# Designing a nanobody against ribosomal protein bS6

The target was small ribosomal subunit protein bS6 from Bacillota.

Target sequence: MREYETMYILDPELDEESINGLVDKFKALIEERGGEVKEIDRWGKRRLAYPISHRKEGYYVVMNFSATPSAAQEMERVFKITTGVLRHIIFRKDK

Starting nanobody, numbered sequentially rather than by an antibody scheme: QVQLQESGGGLVQAGGSLRLSCAAAGRLSDNIFFGWFRQAPGKEREFVGTMKWSTGGTYYADSVKGRFIISRDNAKNTVYLQMNSLKPEDTAVYYCAAMTFDRSSNEVPSYWGQGTQVTVSS

This is the structural model for those sequences.
């Protein structure tokens, strides 16, 4: 088990229900693979530092979790293919 | 206010290596992220990689993962981009950026360098 922090940016045009569904999806992905979600912090809509897919804003979520490296890799793969995820970064905290 | 200056760009053969530097002047907070971006003519600015300043943790775009390495020298307030196994597709102007993420702000304040040209010949 390793400690991770991820920041992901969601399409600001998504409604609240869609945002909640995506946040729950990624939480469940980690938990179903034996991980533990420590904290989910929704920073909300923010002006982007640079445009992503012509968007000037994004909905920011920060999640702190423990997981195996394979679970974190799976979450990264799912980030890349999930409609509505504009950007993601994942940092390992215990190093 | 943070001021950034990139250096180390130039012409290099495919397969070669080059190290870019990003010297930061001004106050660096623990919440700052350094990023490397690049822009080829006629294309959108592309994310290359980032470092969380407080921990040194890094994250890379798939197109450069395994070839590029971000490192730092805390004493010099400098972030580096070591570029190995360069390809003609890596030709671009490379930008360093510093971004502050703060829960209390509705913006992501960002500071950008002027860029340094990297040209990879075949």
């Amino acid at each position: 088990m390793r400690e991770y922090e991820t920041m992901y940016i969601l399409d600001p045009e998504l409604d609240e229900e869609s945002i909640n569904g995506l946040v729950d999806k990624f939480k469940a992905l980690i938990e179903e693979r034996g991980g533990e979600v420590k904290e989910i912090d929704r920073w909300g809509k923010r002006r982007l530092a640079y445009p992503i897919s012509h968007r000037k804003e994004g909905y920011y979520v920060v999640m702190n979790f423990s997981a195996t490296p394979s679970a974190a890799q799976e979450m990264e793969r799912v980030f890349k293919i999930t409609t509505g995820v504009l950007r993601h970064i994942i940092f390992r905290k215990d190093k | 206010q943070v001021q950034l200056q990139e250096s180390g760009g130039g012409l290099v053969q495919a397969g070669g290596s080059l190290r870019l530097s990003c010297a930061a002047a001004g106050r660096l907070s623990d919440n700052i992220f350094f990023g490397w971006f690049r822009q080829a003519p006629g294309k959108e600015r592309e994310f290359v990689g980032t470092m969380k300043w407080s921990t040194g943790g890094t994250y890379y775009a798939d197109s450069v993962k395994g070839r590029f390495i971000i490192s730092r020298d805390n004493a010099k307030n400098t972030v580096y981009l070591q570029m190995n196994s360069l390809k003609p597709e890596d030709t671009a102007v490379y930008y360093c950026a510093a971004m502050t993420f703060d829960r209390s702000s509705n913006e992501v304040p960002s500071y950008w360098g002027q860029g340094t040209q990297v040209t990879v010949s075949s």

All structures and binding effects here are computed estimates that only experiments could confirm.

## Trial 1

We began by changing the binder's lysine 52 to arginine and tyrosine 59 to aspartate, and the variant was predicted to bind far less strongly than its parent, the best design so far. In the parent's CDR2, Lys52 formed a salt bridge with target Glu5, while Tyr59 hydrogen-bonded to target Glu76 and His88 and lay against Ile89 and Ile90. The variant could not be docked reliably, perhaps because aspartate removed the ring and brought negative charge near Glu76.

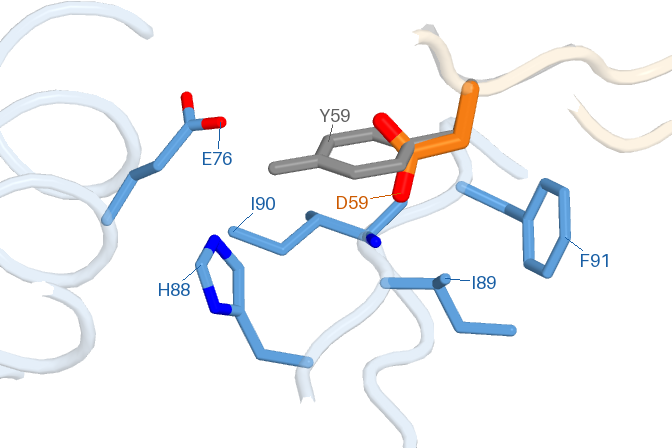
Tyrosine 59 to aspartate, overlaid on the parent's pose near target Glu76 and His88, with the old side chain gray, the new orange and target residues blue. The close-ups each come from a single predicted structure, whose polar contacts are dashed; the text follows the consensus of the predictions, so the two can differ.

## Trial 2

Next came arginine 103 to proline and glutamate 107 to phenylalanine: likely a much poorer binder. In CDR3, Arg103 had paired with target Asp41 and hydrogen-bonded through its backbone to target Arg46, and Glu107 had rested against target Arg47. No dependable pose emerged. Proline lacks an amide hydrogen and restricts the backbone, so it may have disturbed the loop.

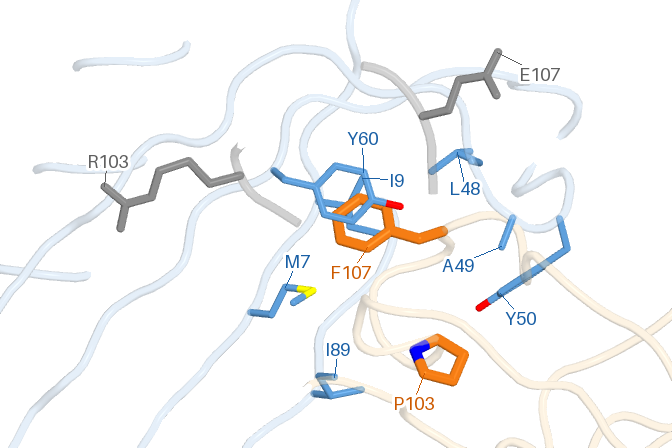
Arginine 103 to proline and glutamate 107 to phenylalanine, overlaid on the parent's pose, with target Leu48, Ala49 and Tyr60.

## Trial 3

Compared with the parent, the binder carrying tyrosine 59 to serine and aspartate 102 to glutamate showed a large loss of predicted affinity. Its placement was uncertain. Asp102 had only grazed target Trp43 and Arg46, so suspicion fell on serine, which kept a hydroxyl but lacked tyrosine's reach and surface.

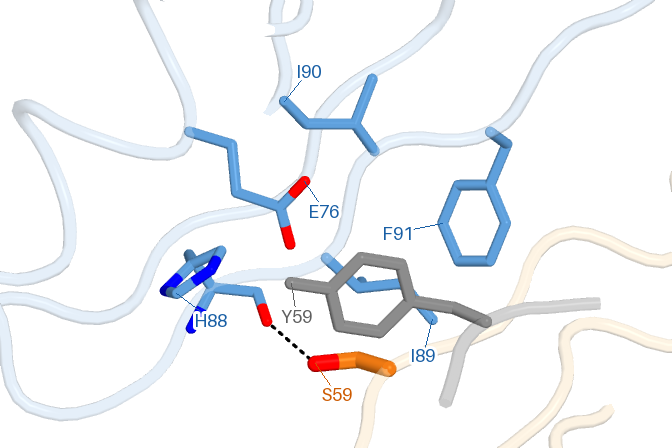
Tyrosine 59 to serine, beside target Glu76, His88 and Ile90.

## Trial 4

For tyrosine 59 to asparagine with phenylalanine 101 to leucine, the computed outcome was a large loss. Phe101 had sat against target Met7, Trp43 and Tyr60, a largely hydrophobic patch. Removing aromatic rings from both CDR2 and CDR3 may explain why no convincing pose appeared.

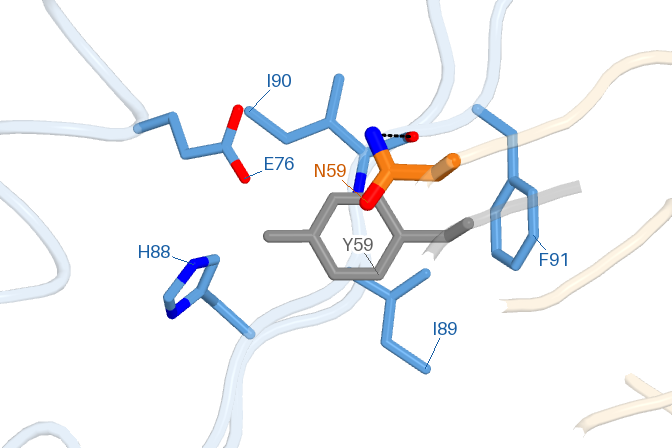
Tyrosine 59 to asparagine, beside target Glu76, His88 and Ile89.

## Trial 5

With methionine 99 and serine 110 both changed to glutamate, the model suggested far weaker binding. Both CDR3 residues had touched target Ala49, whose methyl group offers nothing to a charge. The variant had no trustworthy pose, plausibly because burying carboxylates there was costly.

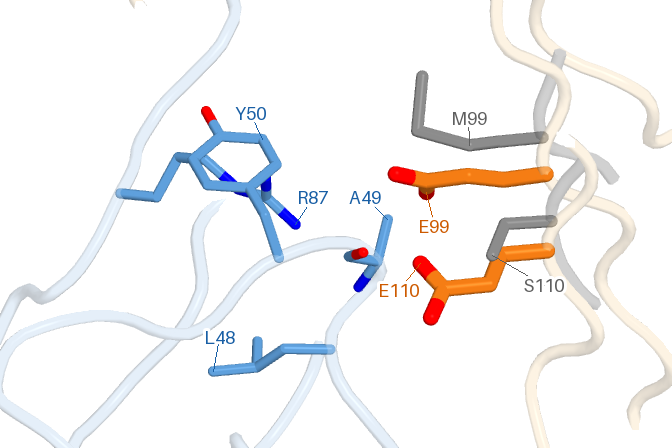
Methionine 99 and serine 110 to glutamate, near target Leu48, Ala49 and Tyr50.

## Trial 6

Threonine 58 to isoleucine and arginine 103 to isoleucine: likely on par with the parent, which we kept. Position 58 stayed at the fringe. Ile103 gave up the salt bridge to target Asp41 but leaned on Trp43 and kept the backbone bond to Arg46, so hydrophobic contact may have compensated. The binder's Lys65 also lost its pairing with target Glu76 and its unfavorable proximity to Lys80.

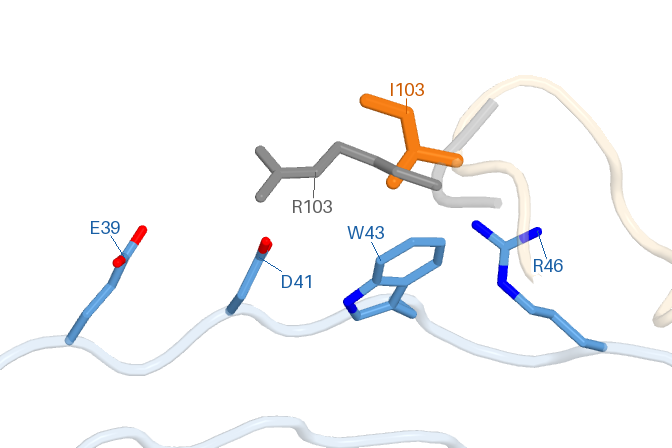
Arginine 103 to isoleucine, with target Asp41, Trp43 and Arg46.

## Trial 7

The binder carrying arginine 103 to lysine and asparagine 106 to proline showed a gain in predicted affinity and became the parent. Lys103 kept the bonds to target Asp41 and Arg46 while settling against Asp41 and Trp43. Pro106 preserved the backbone hydrogen bond with target Arg47 and may have stiffened the loop. The binder's Tyr59 also reached target Phe91. Either substitution could have been responsible.

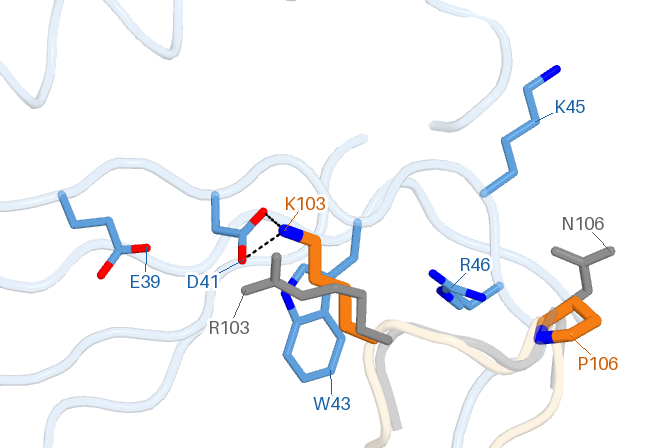
Arginine 103 to lysine and asparagine 106 to proline, with target Asp41, Trp43 and Arg46.

## Trial 8

For lysine 52 to arginine with lysine 103 to histidine, the predicted outcome was a loss. Arg52 kept lysine's contacts with target Glu5 and Phe91. His103 traded the salt bridge for hydrogen bonds to target Asp41 and Trp43. Since the Ile103 variant had tolerated losing that bridge, the contacts did not fully explain this result.

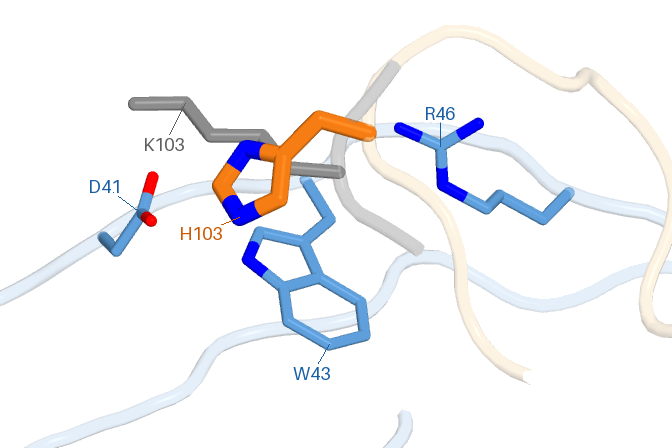
Lysine 103 to histidine, with target Asp41, Trp43 and Arg46.

## Trial 9

The variant with lysine 52 to isoleucine and tyrosine 59 to phenylalanine seemed, in the model, to bind less strongly than the parent. The pose shifted: Ile52 met target Ile89 and Phe91 without the Glu5 salt bridge, and Phe59, lacking the hydroxyl, left Glu76 and His88 for target Arg87. Those polar bonds may have held CDR2 in register.

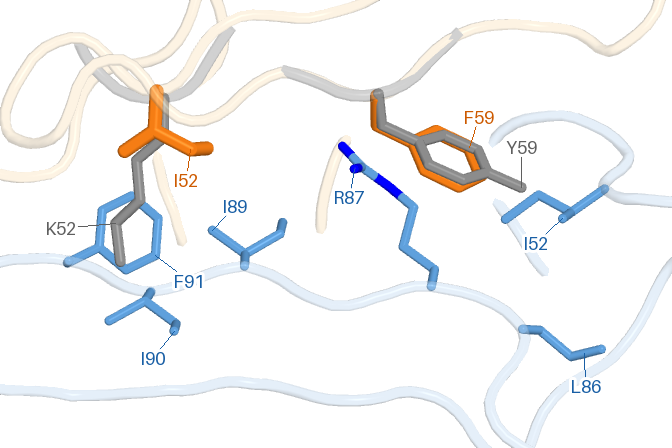
Lysine 52 to isoleucine and tyrosine 59 to phenylalanine, with the parent overlaid on the new pose near target Arg87, Ile89 and Phe91.

## Trial 10

Lysine 52 to glycine and phenylalanine 101 to leucine: likely a poorer binder. Again the pose changed. Gly52 made no lasting contact, and Leu101 kept target Met7 but exchanged Trp43 and Tyr60 for Phe91. Either the missing charge or the missing ring could have mattered.

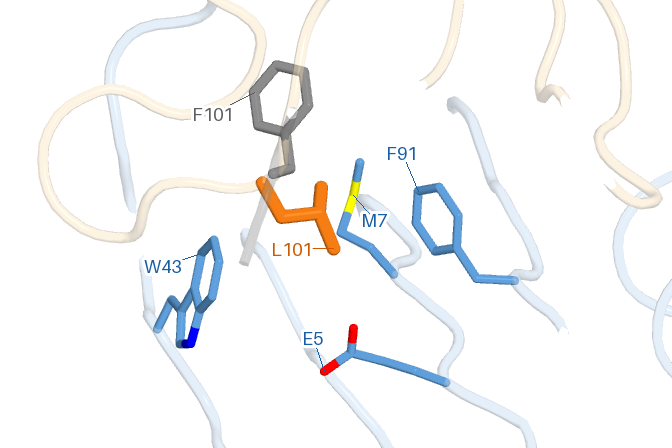
Phenylalanine 101 to leucine, with the parent overlaid on the new pose near target Met7, Trp43 and Phe91.

## Trial 11

The binder carrying threonine 58 to methionine, aspartate 102 to valine, proline 106 to isoleucine and glutamate 107 to tryptophan showed a large drop in computed affinity. Positions 58 and 102 had been peripheral, whereas Pro106 and Glu107 had held target Arg47, by a backbone bond and a salt bridge respectively. With no reliable pose, we could only suspect that added bulk disrupted this stretch.

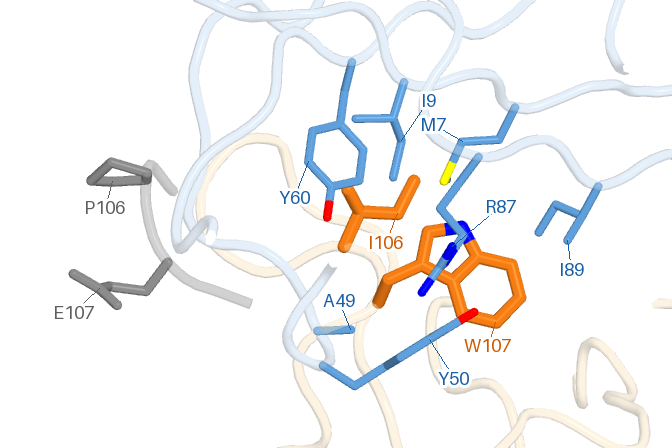
Proline 106 to isoleucine and glutamate 107 to tryptophan, overlaid on the parent's pose, with target Ala49, Tyr50 and Tyr60.

## Trial 12

For aspartate 102 to asparagine with valine 108 to serine, the predicted outcome was a wash, and the parent stayed. Asn102 gained a backbone hydrogen bond to target Arg46, and Ser108 swapped contact with target Ala49 for a hydrogen bond to Arg47's backbone. The binder's Glu107 no longer rested on Arg47. Polar gains perhaps offset lost packing.

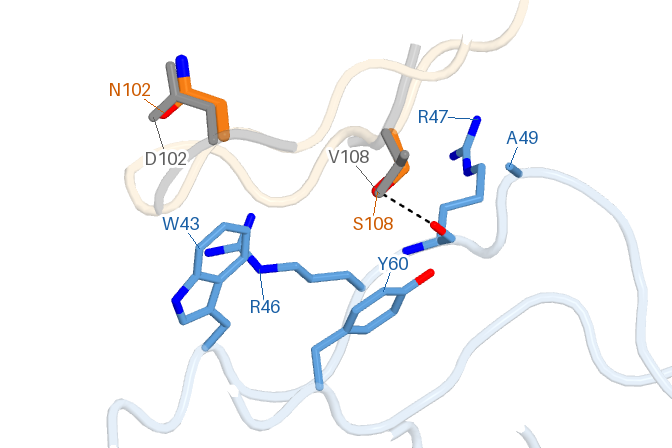
Aspartate 102 to asparagine and valine 108 to serine, with target Arg46, Arg47 and Ala49.

## Trial 13

With serine 105 to lysine and serine 110 to glycine, the model suggested stronger binding, and we carried both forward. Lys105 kept the backbone bond to target Arg46, Gly110 still only brushed target Ala49, and the binder's Lys103 lost some packing against target Asp41. These contacts did not account for the gain.

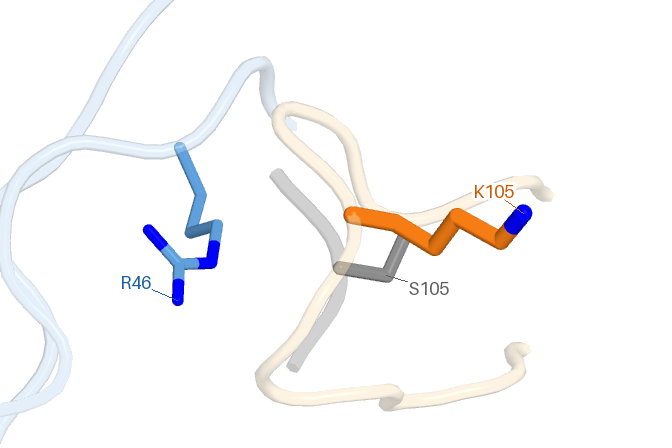
Serine 105 to lysine, beside target Arg46.

## Trial 14

Glycine 57 to aspartate, threonine 100 to aspartate, glutamate 107 to valine and valine 108 to phenylalanine: likely a much better binder, and our new parent. Val108 had touched target Tyr60 and bonded to Arg47's backbone. Phe108 kept both, spread across Trp43, Arg46 and Leu48, and added a backbone bond with Ala49. Val107 lay against target Arg47 and Ala49, Asp57 closed on Phe91, and Asp100 made no steady contact.

Elsewhere, the binder's Thr50 gained target Ile89, while its Phe37 and Met99 left target Tyr50 and Ala49. The ring at 108 plausibly filled a surface valine could not, though no substitution was tested alone.

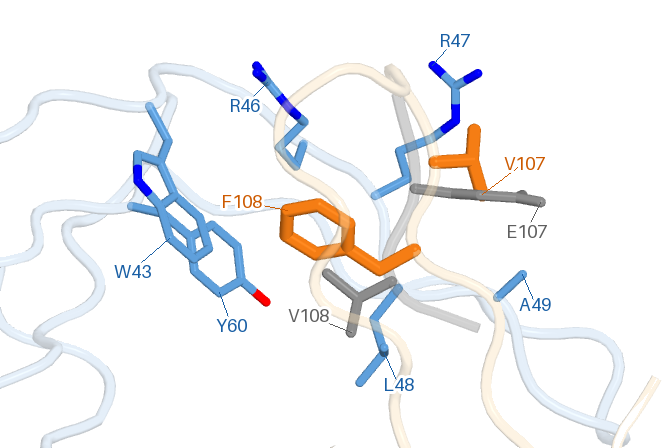
Glutamate 107 to valine and valine 108 to phenylalanine, with target Trp43, Arg46, Arg47, Leu48, Ala49 and Tyr60.

## Trial 15

The binder carrying tyrosine 59 to tryptophan and lysine 105 to histidine showed a large loss of predicted affinity. It could not be placed with confidence. Position 105 had bonded to target Arg46 through backbone, so the likelier cause was tryptophan, bulkier than tyrosine and without its hydroxyl for target Glu76 and His88.

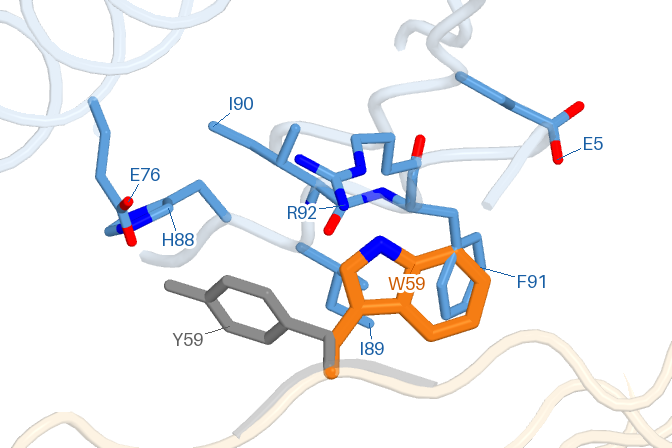
Tyrosine 59 to tryptophan, overlaid on the parent's pose near target Glu76, His88 and Phe91.

## Trial 16

For methionine 99 to tryptophan, phenylalanine 101 to tyrosine, proline 106 to aspartate and phenylalanine 108 to glutamine, the computed outcome was a large loss. Trp99 moved from target Leu48 to Ala49, Tyr101 lost target Tyr60, and the binder's Phe37 regained target Tyr50. Asp106 and Gln108 merely skimmed target Arg46 and Arg47, respectively. Their backbone bonds and the broad contact of Phe108 were gone, suggesting that this part of CDR3 had peeled away.

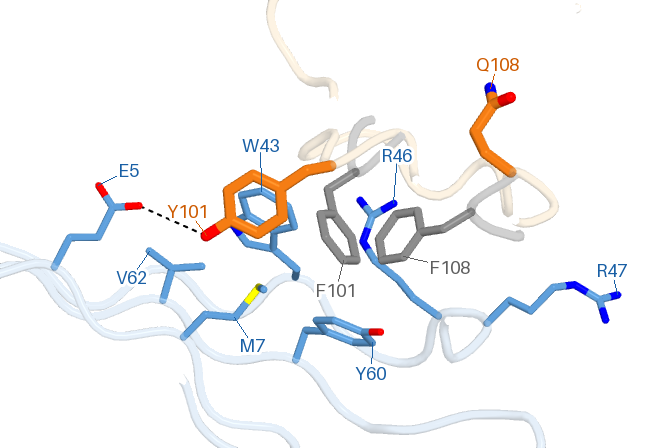
Phenylalanine 101 to tyrosine and phenylalanine 108 to glutamine, with target Met7, Trp43, Arg47 and Tyr60.

## What this target wants

The best design came from trial 14 and included the substitutions of trials 7 and 13. It was predicted to bind far better than the start, with a confidently modelled interface.

Final sequence: QVQLQESGGGLVQAGGSLRLSCAAAGRLSDNIFFGWFRQAPGKEREFVGTMKWSTGDTYYADSVKGRFIISRDNAKNTVYLQMNSLKPEDTAVYYCAAMDFDKSKPVFPGYWGQGTQVTVSS

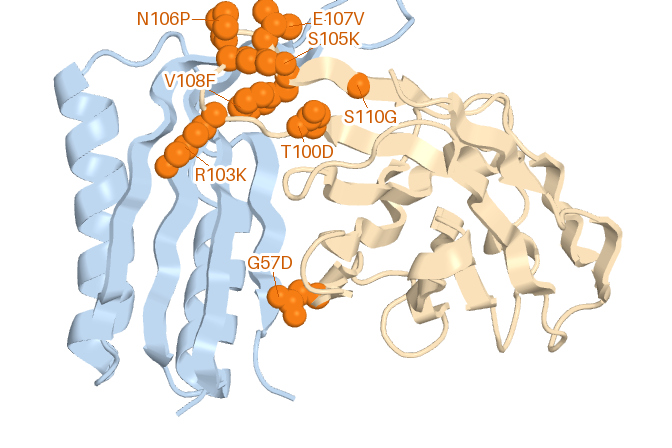
The final complex, with the target pale blue, the binder pale orange and side chains that differ from the start as orange spheres.

In CDR2, the predictions favored Lys52, paired with target Glu5, and Tyr59, with its ring on target Ile89 to Phe91 and hydrogen bonds to Glu76 and His88. Every variant replacing either fared worse, though always alongside another substitution.

In CDR3, they favored phenylalanines at 101 and 108 over the target's Trp43 and Tyr60, and lysine at 103 to reach both Asp41 and Trp43. They also favored backbone hydrogen bonds along target Arg46 to Ala49, made in the final design by Lys103, Lys105, Pro106, Phe108 and Gly110, with a compact valine at 107.

As these grouped substitutions suggested, the things to avoid were acidic residues at 99 and 110 beside target Ala49, proline at 103, large aromatics at 107, and changes that broke that backbone pairing.